Student: The target is a bacterial acylphosphatase, with this sequence: MAESLHCYVSGLVQGVCFRAYTQEKARQLGLSGYVRNLADGRVEVLASGDPAQLAELRQWLHQGPPAARVEQVDCQQSEEQPSGGFVVK

The starting design is a 66-residue minibinder: SREKHLKEMPKLVIKLREKYKNLDTKLRISILNELEDIMMKSPYTEEEVDKMFQEFLKEKLKKMNQ

Here is the predicted structure of the unmutated complex.
């Protein structure tokens, strides 16, 4: 029973390896989806998988990589069901 | 390994951010985003990423003068 979360991360979150760290964390948690940088300076994450692992990813997004300064994480449930692995776009 | 690469990559980014802290923030982030894309494909030494930063900086400054 896979769930999906669609999240937007705000703050000093680009130019800090956010995408690489998110991909690694999501793969460790067995989640599918993607991460990408947005033109407005945010990071977008779509993740699908086990609800407990999604909650762990969501919690991690508030910290981010060591160089990041996360100010806000906005997540919503999503109907999208990405398949395969977790990719950087 | 990917674990080792992921461990080293943010150390390089932090060093670059500190070394170039006096650059315009948007310019610095733009260059770091390009370097991040490159570094995700292969490991690089500190010397290599600093040279790449300087090359991107020269290119961006040249375009600003056009």

Where do they meet?

Tutor: Binder helix 1 lays L6, M9, P10, V13 and I14 over a largely nonpolar patch formed by target C17, A20, Y21 and A67. Binder helix 2 follows the target loop from Q14 to C17, hydrogen bonding to its backbone, and reaches target R19 and V88. All structures and binding effects here are computed by a model, not measured.

Student: Each step edits the incumbent, the best binder so far. What does R2K do to the starting design?

Tutor: It ranks about the same and is not kept. Binder R2, on helix 1, hydrogen bonds to target Q23 but sits near the like charge of target R27. Lysine makes no lasting contact, so losing a bond and easing a repulsion may cancel out.

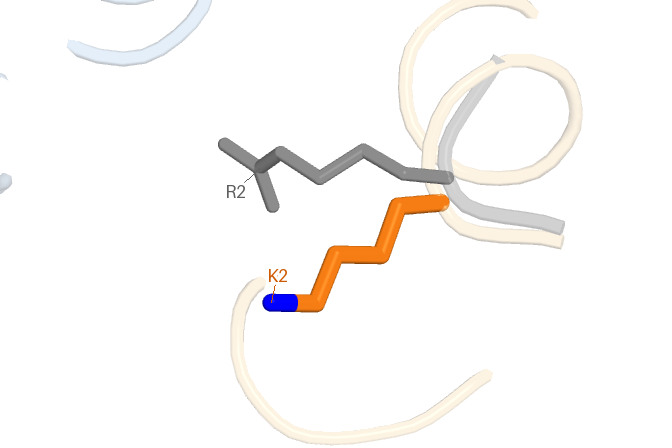
R2K, with the old binder laid onto the new pose, the old side chain gray and the new one orange; target residues are blue in close-ups, but none is near enough to appear here. Only one of the repeated predictions is pictured each time, with dashes for its possible hydrogen bonds; the description keeps to bonds found in a majority of the models.

Student: What about L6Y?

Tutor: No real change in binding is predicted, and the incumbent stays. On helix 1, leucine rests against target Y21, whereas tyrosine lies against target E24. The larger ring seems to exchange one partner for another without a net gain.

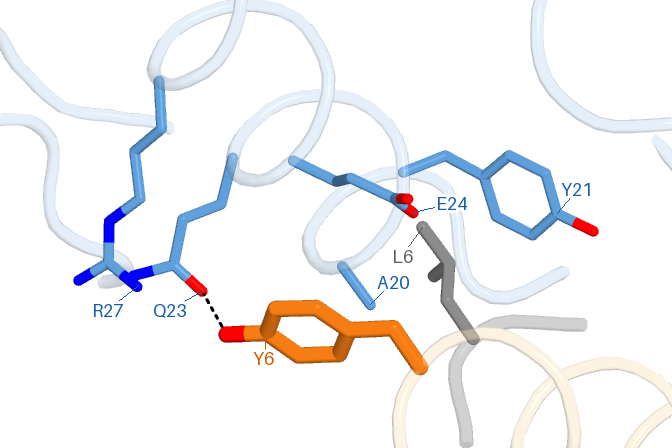
L6Y with target A20, Y21, Q23, E24 and R27.

Student: And M9V?

Tutor: The calculation has no clear preference, so methionine remains. It reaches from helix 1 to target C17 and A20, while the shorter valine only grazes C17. Binder V13 also loses target C17, and binder M40 loses target V88. Perhaps in compensation, binder P10 meets target P66 and binder R2 escapes the charge of target R27.

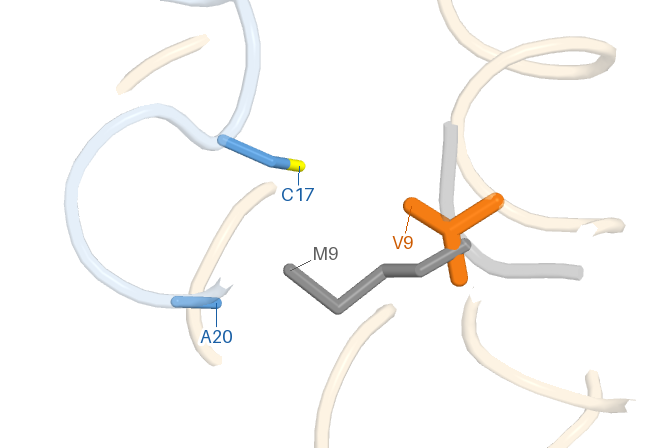
M9V beside target C17 and A20.

Student: How does E36W+D37W fare?

Tutor: The pair is predicted to weaken binding and is dropped. On helix 2, E36 touches target C17 and hydrogen bonds to its backbone, while D37 forms a salt bridge with target R19. The variant cannot be placed reliably. Bulky, uncharged tryptophans probably cannot stand in for these carboxylates, though the cost of each edit is unknown.

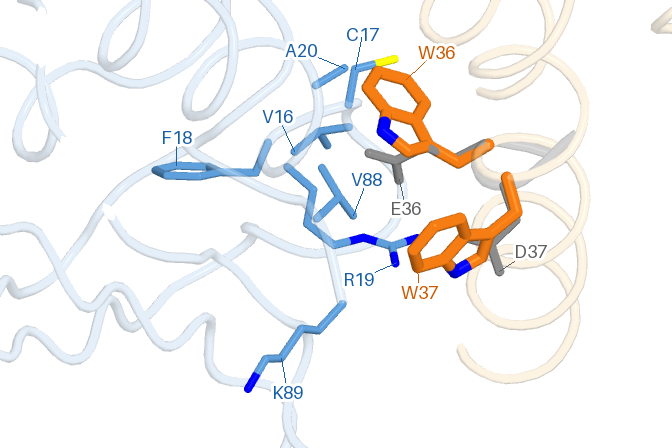
E36W+D37W laid onto the earlier design's pose, with target V16, C17, F18, R19, A20, V88 and K89.

Student: What happens with R17L?

Tutor: It ranks lower, so arginine stays. Binder R17, on helix 1, only brushes target L12, G15, V16 and A67, yet with leucine the pose becomes uncertain. Such light contacts do not explain the loss, although arginine's reach and polar tip may suit these loops.

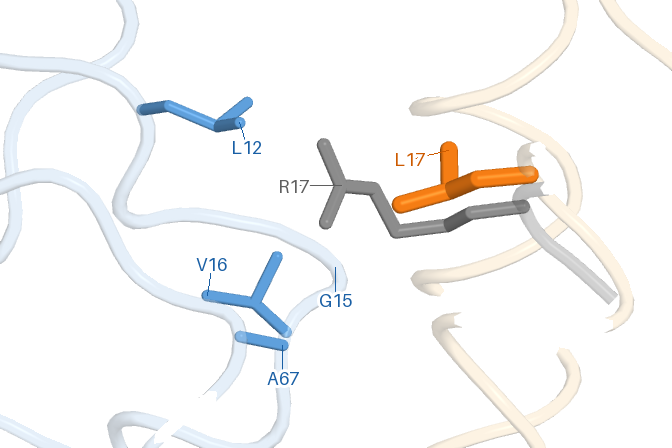
R17L among target L12, G15, V16 and A67.

Student: And L32R?

Tutor: That edit is expected to hurt and is discarded. The leucine on helix 2 lies against target G15, and the arginine variant finds no dependable pose. Glycine has no side chain, so its partner sits close to the backbone, where a long, charged group may be hard to accommodate.

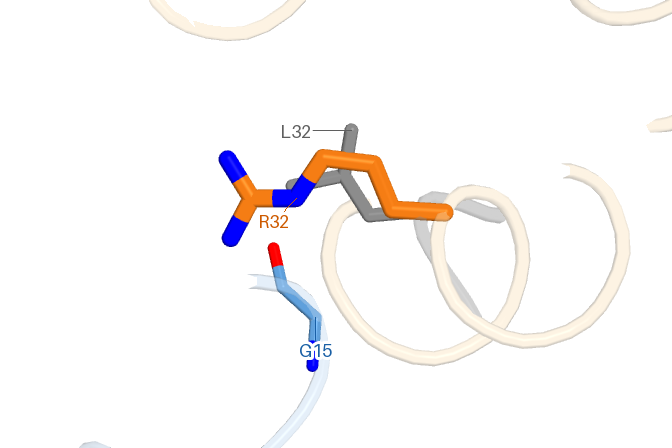
L32R next to target G15.

Student: What comes of L32Y+M40S?

Tutor: This combination is disfavored by the calculation, and the incumbent stands. On helix 2, L32 covers target G15 and M40 covers target A20 and V88; after the edits, the binder's placement is unclear. Tyrosine may crowd the loop, and serine may leave a nonpolar patch bare, but this step cannot separate the two.

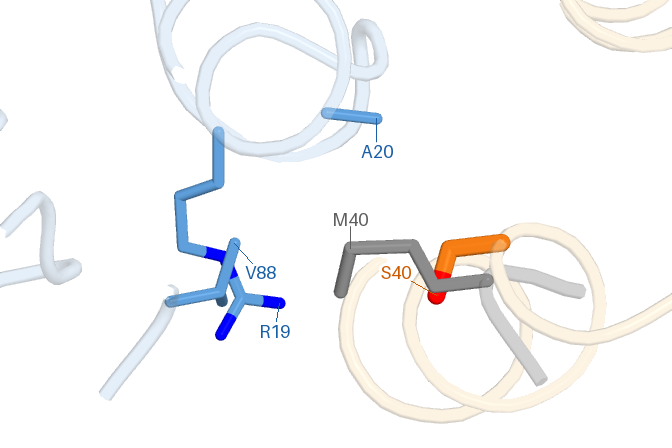
M40S with target R19, A20 and V88.

Student: How about D37Q+M40I?

Tutor: The variant is predicted to bind worse and is set aside. Glutamine lacks the charge that pairs binder D37 with target R19, and branched isoleucine may fit target A20 and V88 less well than flexible methionine. Without a trustworthy pose, either explanation is tentative.

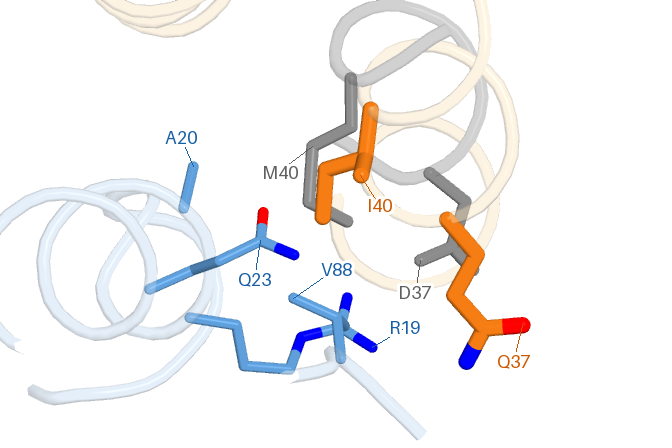
D37Q+M40I with target R19, A20, Q23 and V88.

Student: What does E3Q+P10A do?

Tutor: It is predicted to strengthen binding greatly, and both edits enter the incumbent. Both lie on helix 1. Binder E3 has no persistent contact, while Q3 lightly touches target E24 and Q28. Alanine rests against target Y21 as proline does, and binder R2 now settles against target E24.

Student: How can those contacts account for the difference?

Tutor: They may be only part of it. Proline lacks the backbone NH that a helix uses for hydrogen bonding, so alanine plausibly steadies the helix facing the target. Removing a negative charge near target E24 could also relieve repulsion. Because the edits arrive together, neither can take the credit alone.

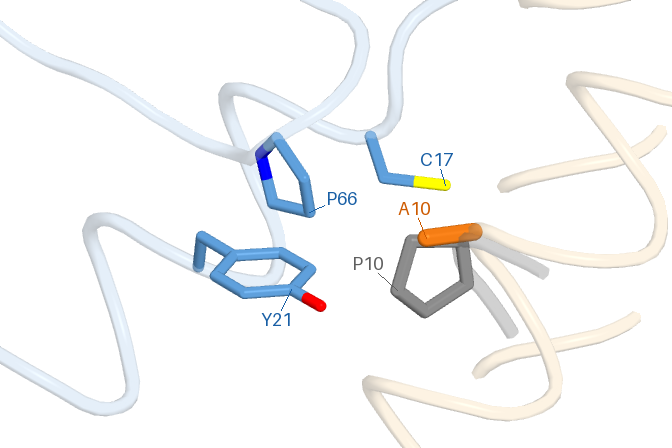
P10A with target C17, Y21 and P66.

Student: From that incumbent, what about L32I+N33Y?

Tutor: It ranks far lower and is rejected. On helix 2, L32 lies against target G15, while N33 hydrogen bonds to target Q14, N37 and the G15 backbone, and through its own backbone to target R19. The variant has no reliable placement. A large ring in this polar niche, branching beside the glycine, or both may spoil the fit.

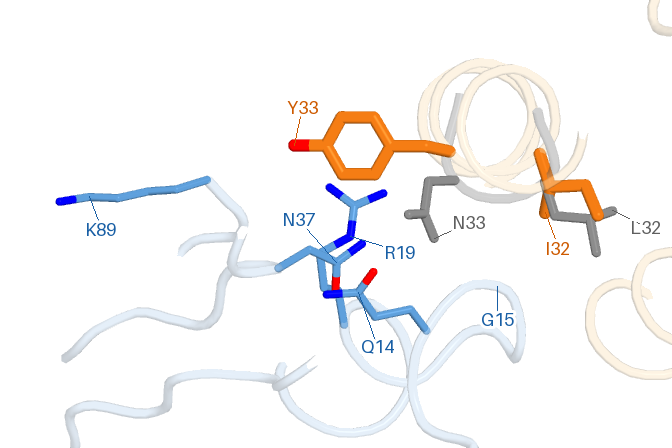
L32I+N33Y with target Q14, G15, R19, N37 and K89.

Student: And A10D?

Tutor: Predicted binding is about unchanged, so alanine stays. Aspartate still meets target Y21, although binder L6 loses its backbone hydrogen bond to that residue, and binder I14 and R17 lose contacts with target A67. This tolerance suggests that any benefit at position 10 comes more from removing proline than from alanine itself.

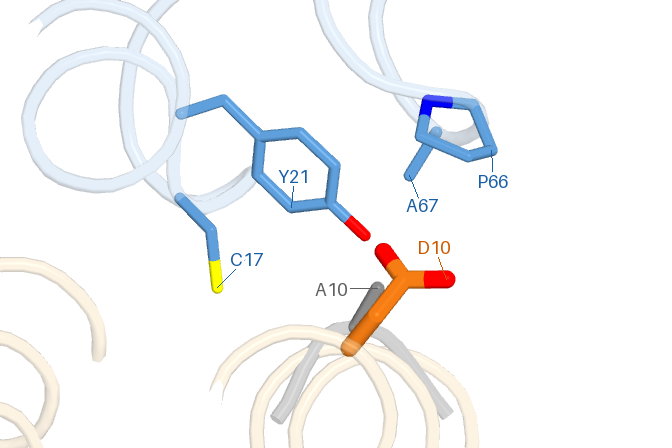
A10D with target C17, Y21, P66 and A67.

Student: What does R2K do in this background?

Tutor: Again it ranks level with the incumbent and is not adopted. Arginine now forms a salt bridge with target E24. Lysine still touches E24, but loses the bridge and lies near the positive target R27. That bridge apparently contributes little.

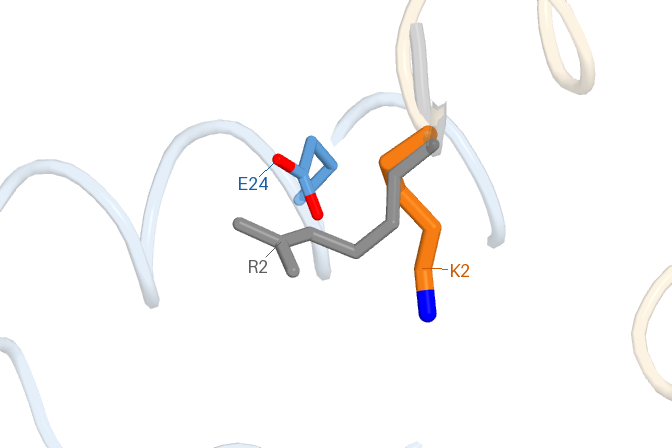
R2K beside target E24.

Student: How does L32M compare?

Tutor: It is expected neither to help nor to hurt, so leucine remains. Methionine covers target G15 too, and binder E36 gains a hydrogen bond to that glycine's backbone. Set beside L32R, this suggests that length is acceptable here when the side chain is flexible and nonpolar.

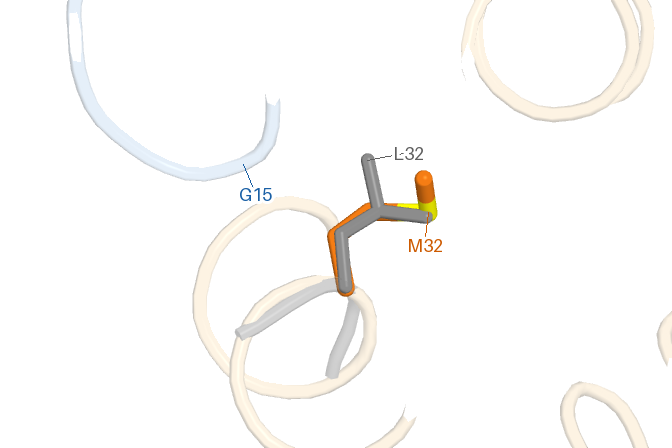
L32M next to target G15.

Student: What about N33T?

Tutor: The ranking hardly moves, and asparagine is retained. Threonine keeps the backbone hydrogen bond to target R19 but gives up those to target Q14, N37 and G15. They seem dispensable, perhaps because polar groups can bond to water instead. Their loss alone is therefore unlikely to explain L32I+N33Y.

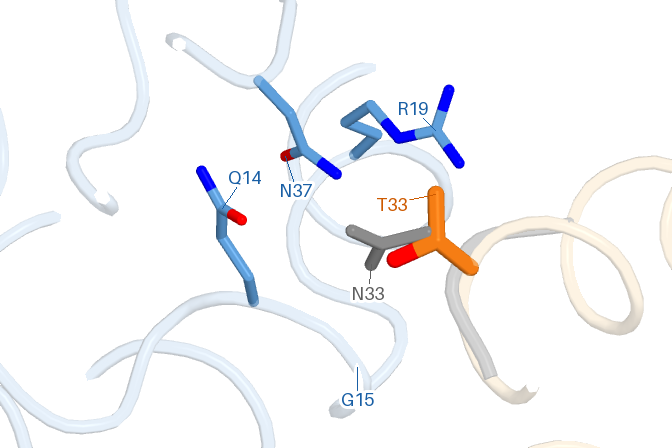
N33T with target Q14, G15, R19 and N37.

Student: And Q3S?

Tutor: The calculation treats the two about equally, so glutamine stays. Its faint contacts with target E24 and Q28 vanish with serine, which suggests they matter little. Both residues are neutral, so a benefit from removing the original charge remains possible.

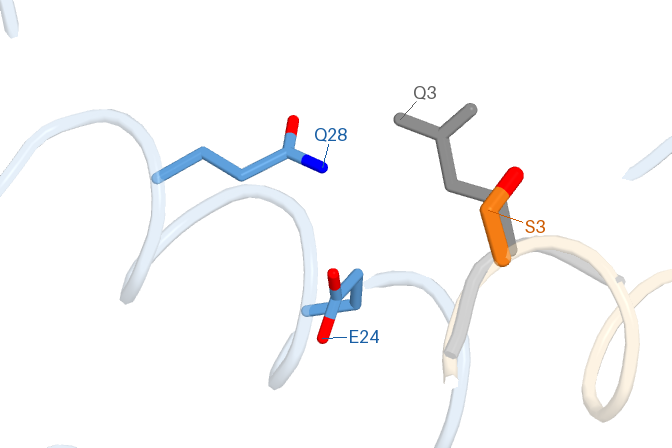
Q3S with target E24 and Q28.

Student: What is the effect of I29T?

Tutor: This variant is predicted to bind better and becomes the incumbent. On helix 2, threonine lies against target Q14 just as isoleucine does. The contact changes are at binder R17, which gives up a hydrogen bond to the backbone of target A67, makes one to that of target G15, and nestles against target L12 and V16. A smaller, polar neighbor may suit target Q14 and let the loop sit better against the arginine.

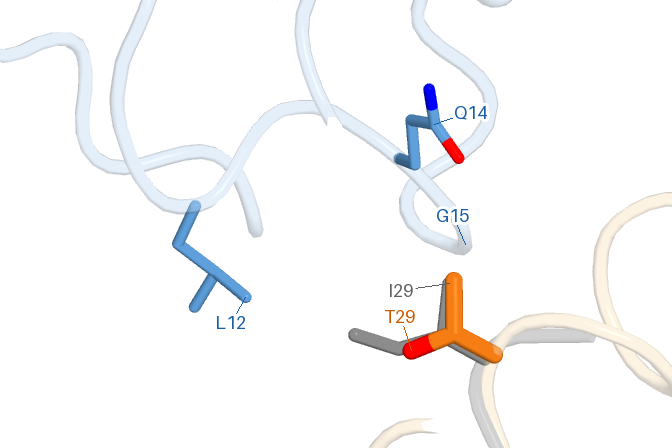
I29T with target L12, Q14 and G15.

Student: How does R17L+L32A turn out?

Tutor: It is expected to hurt badly, and the incumbent is kept. Binder L17 touches target G15 but lacks arginine's hydrogen bond and its contacts with target L12 and V16. Binder A32 meets target Q14 instead of G15. The whole pose shifts: binder V13, I14 and T25 reach target G15, V16 and D40 respectively, while binder L6 loses its backbone bond to target Y21 and its contact with target E24. The original pair probably helps hold the binder in register. R17L is disfavored alone in the starting design, so the share due to L32A is unknown.

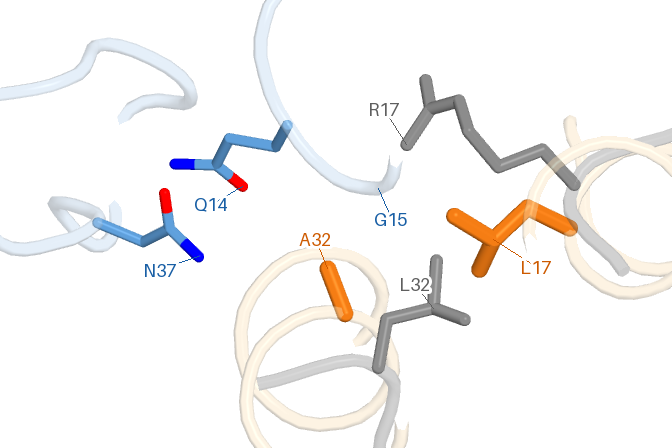
R17L+L32A, with the old binder laid onto the new pose, beside target Q14, G15 and N37.

Student: And K7F?

Tutor: Binding is predicted to stay much the same, so lysine remains. Either side chain on helix 1 only skims target Y21. An aromatic ring nearby does not guarantee close packing.

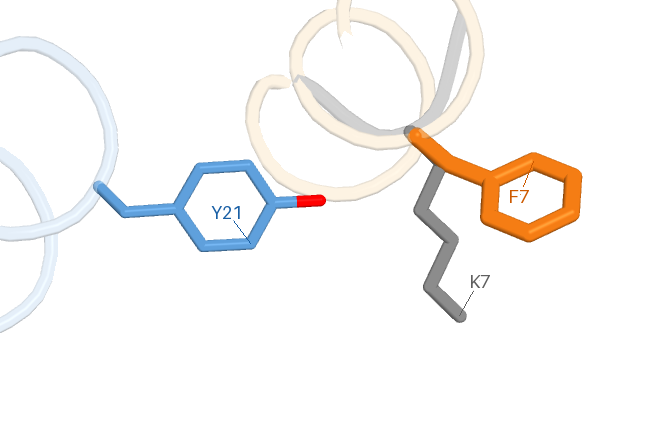
K7F beside target Y21.

Student: Which design is best overall?

Tutor: The one carrying E3Q+P10A+I29T, which ranks far higher than the start and has a confidently predicted interface. Its sequence is: SRQKHLKEMAKLVIKLREKYKNLDTKLRTSILNELEDIMMKSPYTEEEVDKMFQEFLKEKLKKMNQ

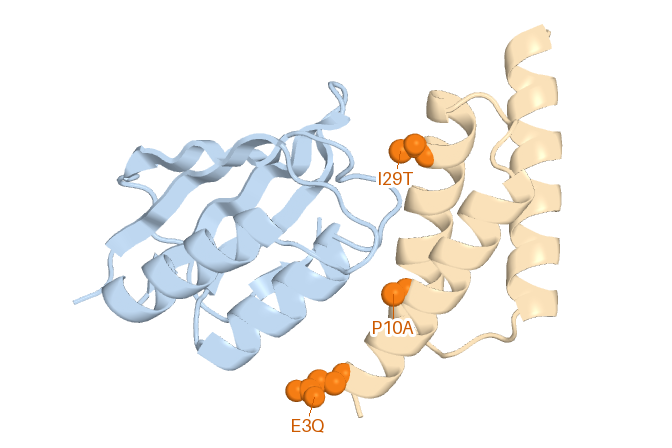
The whole final complex, with the target pale blue, the binder pale orange and the side chains changed by E3Q+P10A+I29T as orange spheres.

Student: So what does this target want from a binder?

Tutor: The predictions favor a nonpolar face on helix 1, with binder L6, M9, A10, V13 and I14 covering target C17, A20, Y21 and A67. They favor a neutral residue at binder position 3 together with no proline at 10. The single edits tried at positions 2, 6, 7 and 9 make little difference.

Around the target loop from L12 to C17, they favor a binder with arginine at 17 to reach the backbone, a small polar threonine at 29, leucine or methionine at 32, and asparagine or threonine at 33. They also support keeping binder E36 against the loop backbone, D37 opposite target R19, and M40 over target A20 and V88, although that evidence comes only from paired edits.

The clearest choices to avoid are leucine at binder position 17 and arginine at 32. The calculation also disfavors combinations that put large rings at 32, 33, 36 or 37, remove those acidic groups, or replace the methionine at 40.